Minibinder design against a Bacillota transcriptional repressor

Target sequence: MEVEVENKIFKIEEWIKASGYKCTAPRDTLIRLFVETKRHLRPEEIYMLTKAQGVSLPTVYRNIDLLKRIGVIKEIVIQKERYYELNMFSRKKLHIHFSCNQCGQIKEYLDSKIFRDMIEQRDYIEEVFHDDIEDVTIVMNGICDLCKERNHSDN

Starting binder: NANKELIKILKSLLDSMDKNRKRFFGKNSEEGKELLKRLRKKVKKWEKQEAAEPDKKAMKKMRSDMQDMLVALIDADSPDELIAAMKKFAKQ

Folding the sequences together gives this model.
Amino acid sequence: MEVEVENKIFKIEEWIKASGYKCTAPRDTLIRLFVETKRHLRPEEIYMLTKAQGVSLPTVYRNIDLLKRIGVIKEIVIQKERYYELNMFSRKKLHIHFSCNQCGQIKEYLDSKIFRDMIEQRDYIEEVFHDDIEDVTIVMNGICDLCKERNHSDN
Amino acid sequence: NANKELIKILKSLLDSMDKNRKRFFGKNSEEGKELLKRLRKKVKKWEKQEAAEPDKKAMKKMRSDMQDMLVALIDADSPDELIAAMKKFAKQ
């Protein structure tokens, strides 16, 4: 709902202000984009979606750097590309991404069996190697179901 | 230093929600007020714990708990969801 979006933006703005920064018009535009899209975005996508509101590419990068530093957004690297999303969308610290080699589609899997297995591995690593693992990202590459279906239909 | 920043952010957010109780809690404004009071006490306890320079493991757990609260408070979409999230953290 639109009220839900406005309330979430209000709380994120309070976060930004409590961190010592102002909520400028370009910054509010980017925050609204992240809240409304609810997915991870590349900087080029952010620019293309906000340039009509007068946000320049340097302004996009400057605000990505700021929002990342204070923790409002998180950077995710998939196949050497940098994506950004609201931190609350990524607060589960174990995500499994799939990337289709043919169409470039990106999916995220939220399966409890896979999560349980991977959490066991993370905990084992922390116990044995005494490292503090703060985030786990798994990227699987392959052919999505739509591309598989298209390949068979063409033959 | 990260814990100090989280404490500052949480204090500011809880104060802002208290000033805007009707907006965030609707008809549940009195329950919201009581829960805000309890969460402020919890943040104040975290502040005292941080100032006592706990060991690294305790600092990590405190940071994780504060991050979970911050995210849950922001992610709640409705008054009922916000109340539920606050009750969860008020019990801990």
């Amino acid at each position: 709902m639109e009220v839900e979006v406005e309330n979430k933006i209000f709380k994120i703005e309070e976060w930004i202000k409590a961190s010592g920064y102002k909520c400028t018009a370009p910054r509010d535009t980017l925050i609204r984009l992240f809240v409304e899209t609810k997915r991870h975005l590349r900087p080029e996508e952010i620019y293309m979606l906000t340039k009509a509101q007068g946000v320049s590419l340097p302004t996009v990068y400057r605000n990505i750097d700021l929002l990342k530093r204070i923790g409002v957004i998180k950077e995710i690297v998939i196949q050497k590309e940098r994506y950004y999303e609201l931190n609350m969308f990524s607060r589960k610290k174990l995500h499994i991404h799939f990337s289709c080699n043919q169409c470039g589609q990106i999916k995220e899997y939220l399966d409890s069996k896979i999560f349980r297995d991977m959490i066991e591995q993370r905990d084992y690593i922390e116990e044995v190697f005494h490292d503090d693992i703060e985030d786990v990202t798994i990227v699987m590459n392959g052919i999505c179901d739509l591309c598989k279906e298209r390949n068979h239909s063409d033959n | 230093n990260a814990n100090k920043e989280l404490i500052k952010i949480l204090k500011s957010l809880l104060d802002s929600m208290d000033k805007n109780r009707k907006r965030f809690f609707g008809k549940n404004s009195e329950e919201g007020k009581e829960l805000l009071k309890r969460l402020r006490k919890k943040v104040k306890k975290w502040e005292k714990q941080e100032a006592a320079e706990p060991d690294k493991k305790a600092m990590k757990k405190m940071r994780s708990d504060m991050q979970d609260m911050l995210v849950a408070l922001i992610d709640a979409d409705s008054p009922d969801e916000l109340i539920a999230a606050m009750k969860k953290f008020a019990k801990q």

All structures and changes in binding described here are computed predictions, and none has been confirmed by measurement.

Mutant 1. The S16N and D77P replacements are predicted to compromise affinity severely. In the starting design, binder S16 rests against target E14, while binder D77 touches target E4 and forms a salt bridge with K8. The mutant has no reliable pose, though proline could not supply that charge pairing. The starting design remains the template, the best design so far.

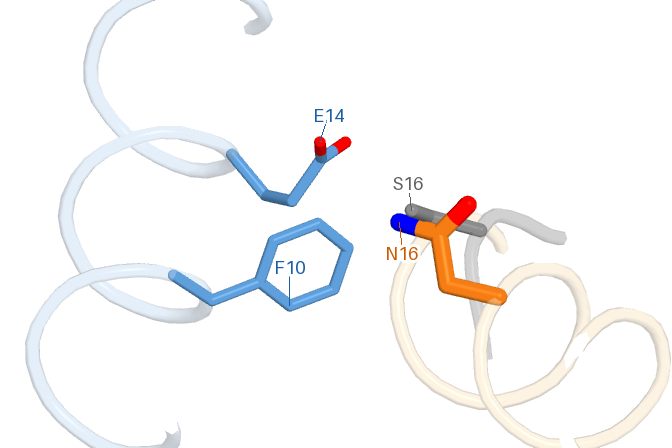
S16N near target F10 and E14, with the old side chain in gray, the new one in orange and target residues in blue. The close-ups each come from a single predicted structure, whose polar contacts are dashed; the text goes by what most predictions agree on, which may be fewer bonds.

Mutant 2. For I9P with I74V, the predicted verdict is an improved binder. Binder P9 keeps the contacts with target W15 and A18. Binder V74, in helix 4, retains its backbone hydrogen bond to target K11 and its packing against K11 and W15, but trades M88 for I12. The pose shifts, bringing binder V71 against target W15 and N87, and binder A72 against target F89. Smaller side chains may let the helices settle closer, though neither replacement can be credited alone. This becomes the template.

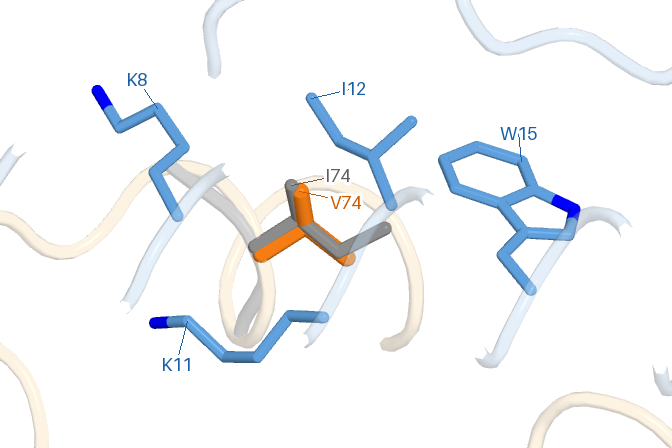
I74V among target K8, K11, I12 and W15.

Mutant 3. The K4H and L73N variant is one to drop, with far weaker predicted binding. Binder K4 only grazes target R69, I70 and G71, and histidine makes no lasting contact. Binder N73 keeps the backbone hydrogen bond to target K11, and new contacts appear there and elsewhere. However, binder P9 loses target W15 and binder S12 loses target E14, suggesting that helix 1 has loosened.

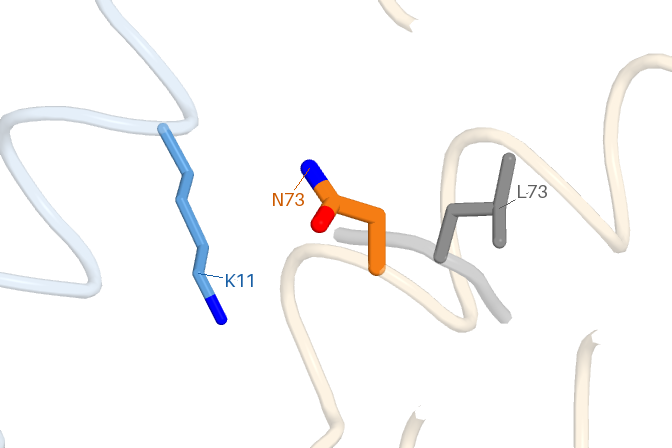
L73N beside target K11.

Mutant 4. F24Y and L70F are expected to reduce affinity sharply. Binder F24 lies against target N7, F10 and K11, and binder L70 against target W15. Both replacements add bulk at existing contacts, so crowding is plausible, but no dependable pose emerges to show it.

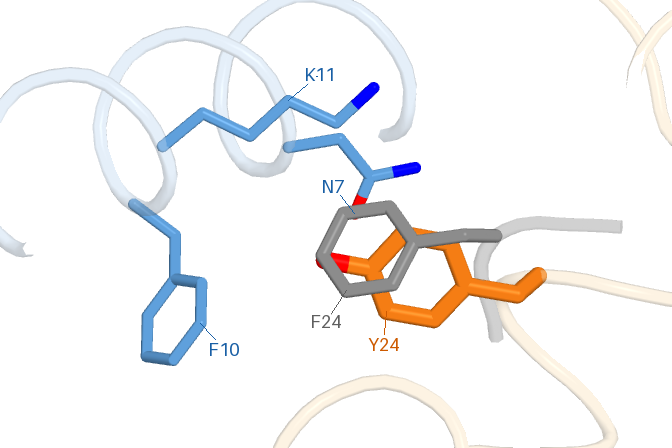
F24Y with target N7, F10 and K11.

Mutant 5. For P9L with R23H, the prediction is a badly impaired binder, with no clear placement on the target. Binder P9 sits against target W15 and A18, while binder R23 hydrogen-bonds to target N7 and lies along F10. Histidine may be too short to do both jobs, although leucine could also be at fault.

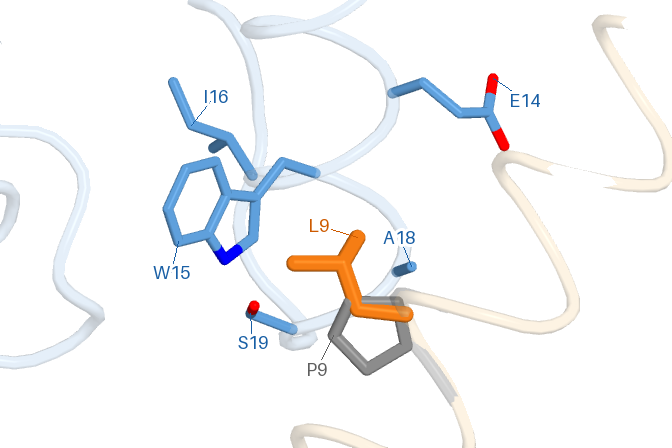
P9L near target W15, A18 and S19.

Mutant 6. The F24N and A72I variant is set aside, as it is modelled to bind far worse. Asparagine removes the binder ring that covers target N7, F10 and K11, and isoleucine adds bulk where binder A72 meets target F89. Either could explain why the docking becomes uncertain.

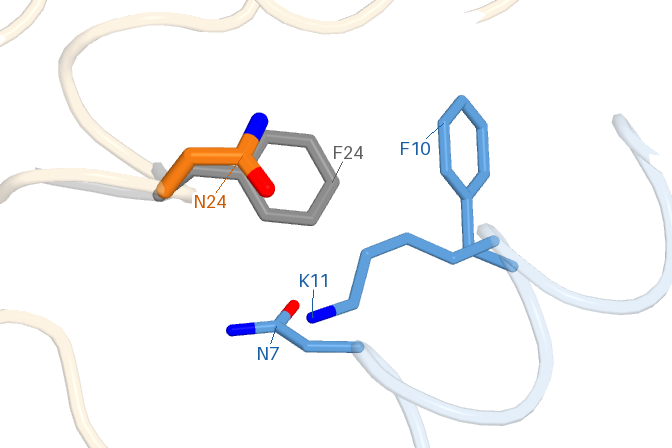
F24N with target N7, F10 and K11.

Mutant 7. S16E and K91R cause a large fall in predicted affinity. In the template, binder S16 touches target F10 and hydrogen-bonds to E14, whereas binder K91 has no consistent contact. Glutamate beside target E14 could be repelled, but the mutant offers no trustworthy pose to check this.

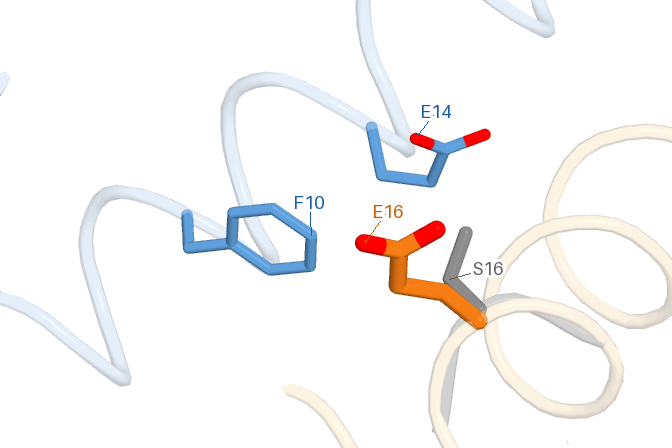
S16E near target F10 and E14.

Mutant 8. For R23V with F89E, the computed verdict is a much poorer binder, again without a settled pose. Valine cannot make the hydrogen bond from binder R23 to target N7. Glutamate puts a charge where binder F89 meets the target's own F89, so an aromatic contact is sacrificed too.

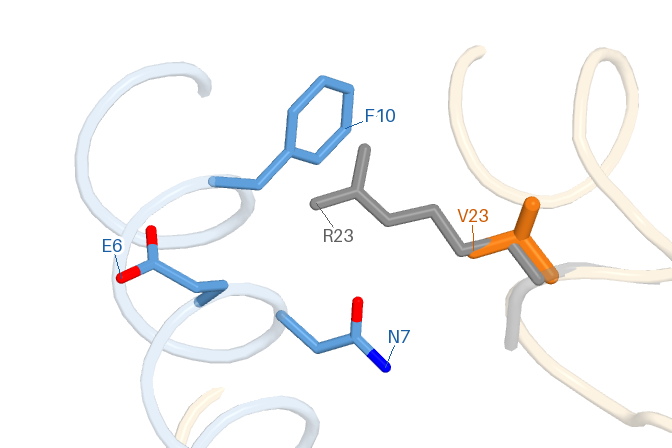
R23V near target E6, N7 and F10.

Mutant 9. The P9I and D68V variant is dropped for weaker predicted binding. The restored binder I9 still contacts target W15 and A18, while binder position 68 goes from brushing target F89 to brushing R91. The pose shifts: binder V74 gains target M88, but binder V71 loses target W15, N87 and F89. Proline may help to seat helix 4, although D68V clouds that inference.

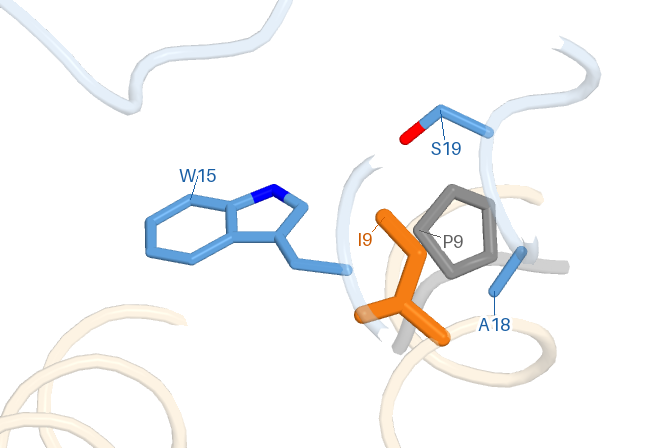
P9I with target W15, A18 and S19.

Mutant 10. N20D and F89H are predicted to weaken binding greatly. Binder position 20 gives up a faint contact with target F10, and the more polar binder H89 fails to hold target F89. As the pose moves, binder A72 also loses target F89, binder V71 loses target W15, and binder S12 stops packing against target E14. Lost nonpolar packing is a likely contributor.

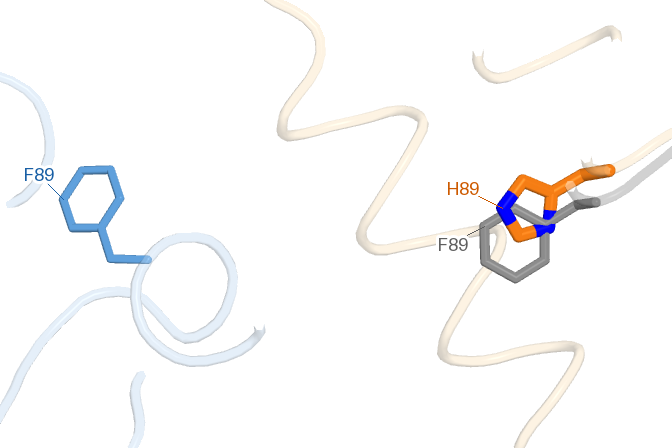
Binder F89H opposite target F89.

Mutant 11. For Q67A with A84T, the prediction is a severely impaired binder that finds no convincing pose. Binder Q67 only skims target W15, G71 and N87, and binder A84 has no regular contact. Such sparse contacts do not explain the loss.

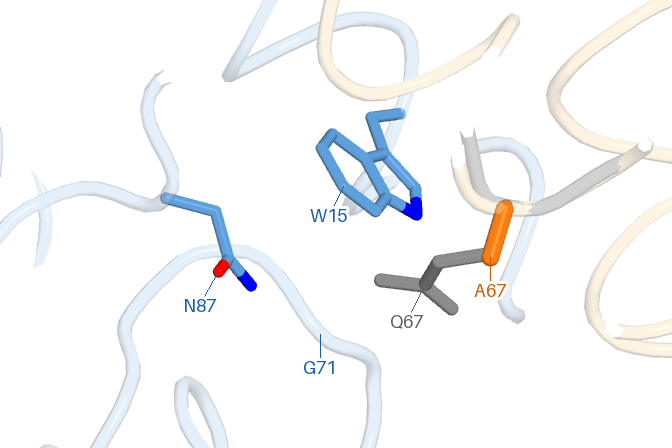
Q67A near target W15, G71 and N87.

Mutant 12. The L13A and K88Y variant is discarded, with far worse computed binding and an uncertain pose. Binder L13 lies against target K11, and binder K88 against target F89. Alanine probably leaves the nonpolar stem of target K11 less covered, but its effect cannot be separated from the tyrosine's.

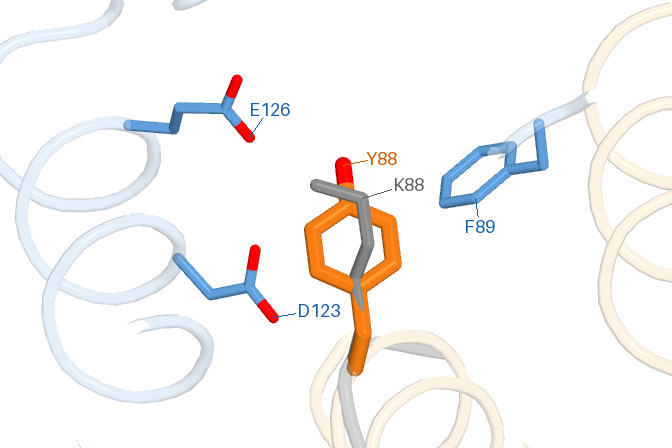
K88Y near target F89, D123 and E126.

Mutant 13. K4W and S16H lower the predicted affinity. Binder W4 turns a glancing contact into packing against target W15, I70, G71 and N87. Binder H16 still touches target E14 but loses the hydrogen bond and the F10 contact. Binder F24 also leaves target F10, and binder V71 leaves target W15. The added surface apparently fails to repay these losses.

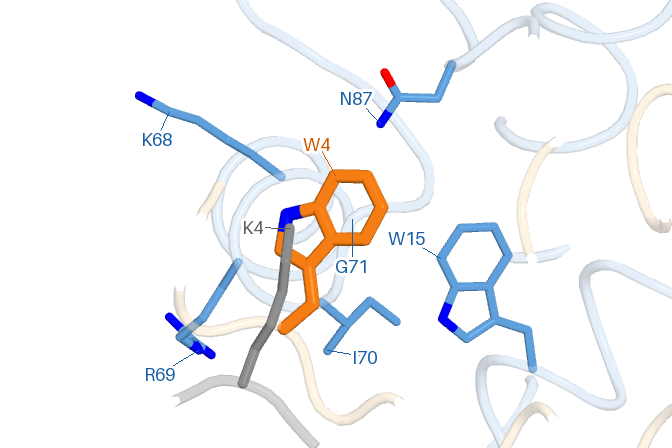
K4W among target W15, I70, G71 and N87.

Mutant 14. For K8M with L73D, the modelled verdict is a far weaker binder with no reliable pose. Binder K8 hardly reaches target A18, and binder L73 hydrogen-bonds to target K11 through its backbone. Aspartate, like the earlier asparagine, is polar and a poorer helix former than leucine, so both may unsettle the end of helix 4.

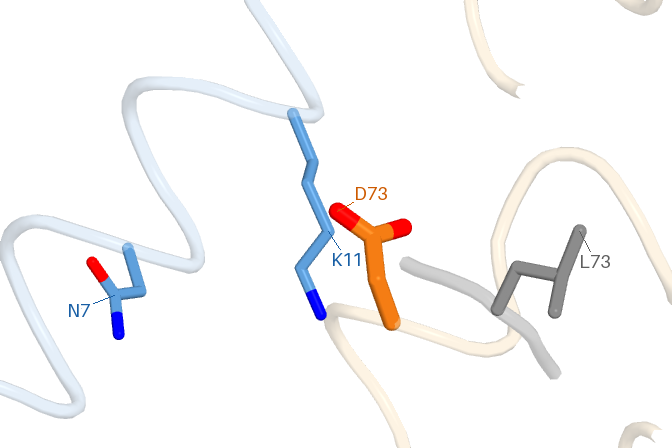
L73D near target N7 and K11.

Mutant 15. The M59L and K88F variant is a keeper, predicted to bind better. Binder position 59 makes no persistent target contact before or after. Binder F88 keeps the contact with target F89 and adds R91, a neighborhood where a ring can meet both another ring and an arginine. That makes K88F the likelier contributor, without proving it. The similar tyrosine came with L13A, so it is no clean comparison. This is the new template.

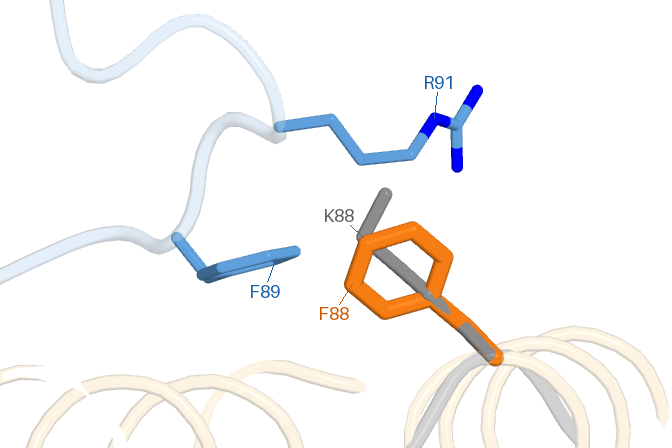
K88F with target F89 and R91.

Mutant 16. P9M and A76Y are expected to compromise affinity heavily. The binder adopts a different pose, with M9 against target K11 and F89 instead of W15 and A18. Binder Y76 loses the backbone hydrogen bond that alanine makes to target K11. Either larger side chain may be incompatible with the template's arrangement.

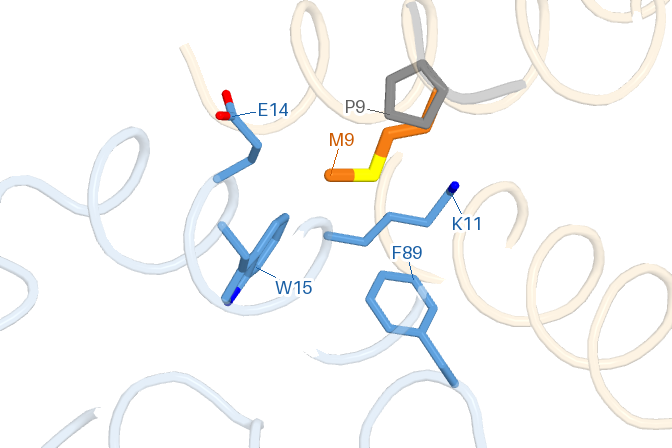
P9M with target K11, E14, W15 and F89.

Mutant 17. For K60F with A76L, the predicted verdict is a greatly impaired binder. Binder F60 gains contacts with target D132 and I133, and binder L76 keeps the backbone hydrogen bond to target K11. Yet the pose shifts, separating binder D68 and F88 from target F89, and binder V71 from target W15. The new peripheral contact seems a poor exchange for that central packing.

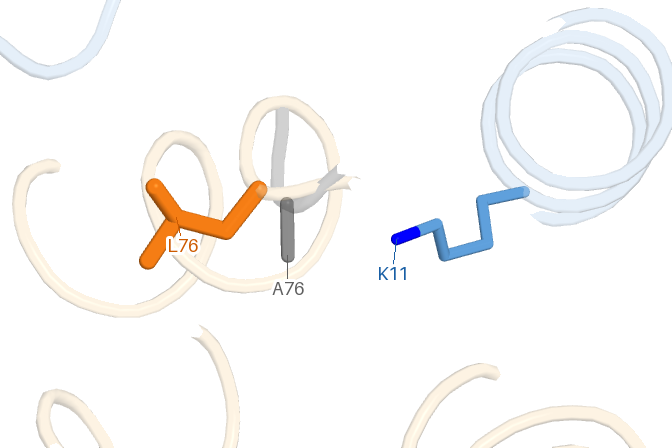
A76L beside target K11.

Mutant 18. The R23K and Q67G variant is dropped, with far weaker expected binding and no well-defined pose. Lysine keeps the charge of binder R23 but lacks its flat guanidinium group, which may suit target N7 and F10. Binder Q67 only brushes target G71 and N87, though glycine could destabilize helix 4.

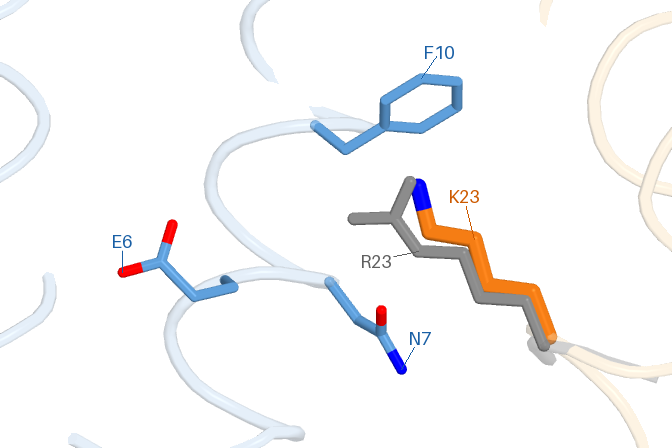
R23K near target E6, N7 and F10.

The best design overall is mutant 15, carrying I9P, M59L, I74V and K88F. It has a confidently modelled interface and is predicted to bind far better than the starting design.

Final binder: NANKELIKPLKSLLDSMDKNRKRFFGKNSEEGKELLKRLRKKVKKWEKQEAAEPDKKALKKMRSDMQDMLVALVDADSPDELIAAMKFFAKQ

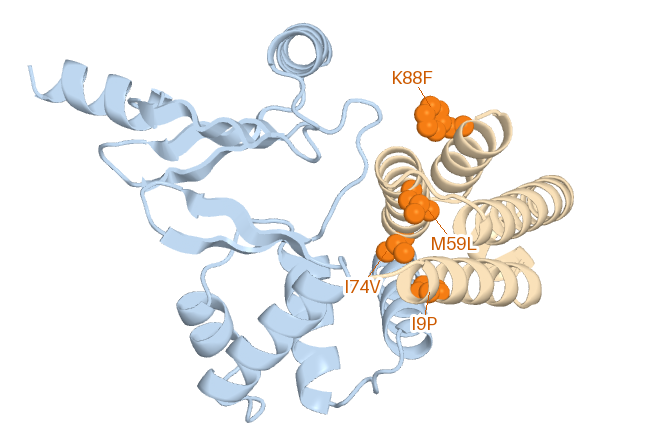
The final complex, with the target in pale blue, the binder in pale orange and side chains that differ from the start as orange spheres.

The predictions favor compact, nonpolar side chains around target W15, supplied by binder P9, L70, V71 and V74. Beside them, target K11 takes packing from binder L13, F24 and V74, and backbone hydrogen bonds from binder positions 73, 74 and 76. Around target F89, the models favor binder V71 and A72 together with phenylalanines at 88 and 89.

The favored polar contacts are binder R23 with target N7, small serines at binder positions 12 and 16 beside target E14, and binder D75 and D77 in salt bridges with target K8. Binder R23 and F24 also cover target F10.

The predictions argue against larger residues at binder positions 9, 16 and 76, polar ones at 73 and 89, replacing R23 or F24, and gaining outlying contacts at the expense of packing on target W15 and F89. Every mutant carries two replacements, so these preferences are inferred from pairs and none is established for a single position.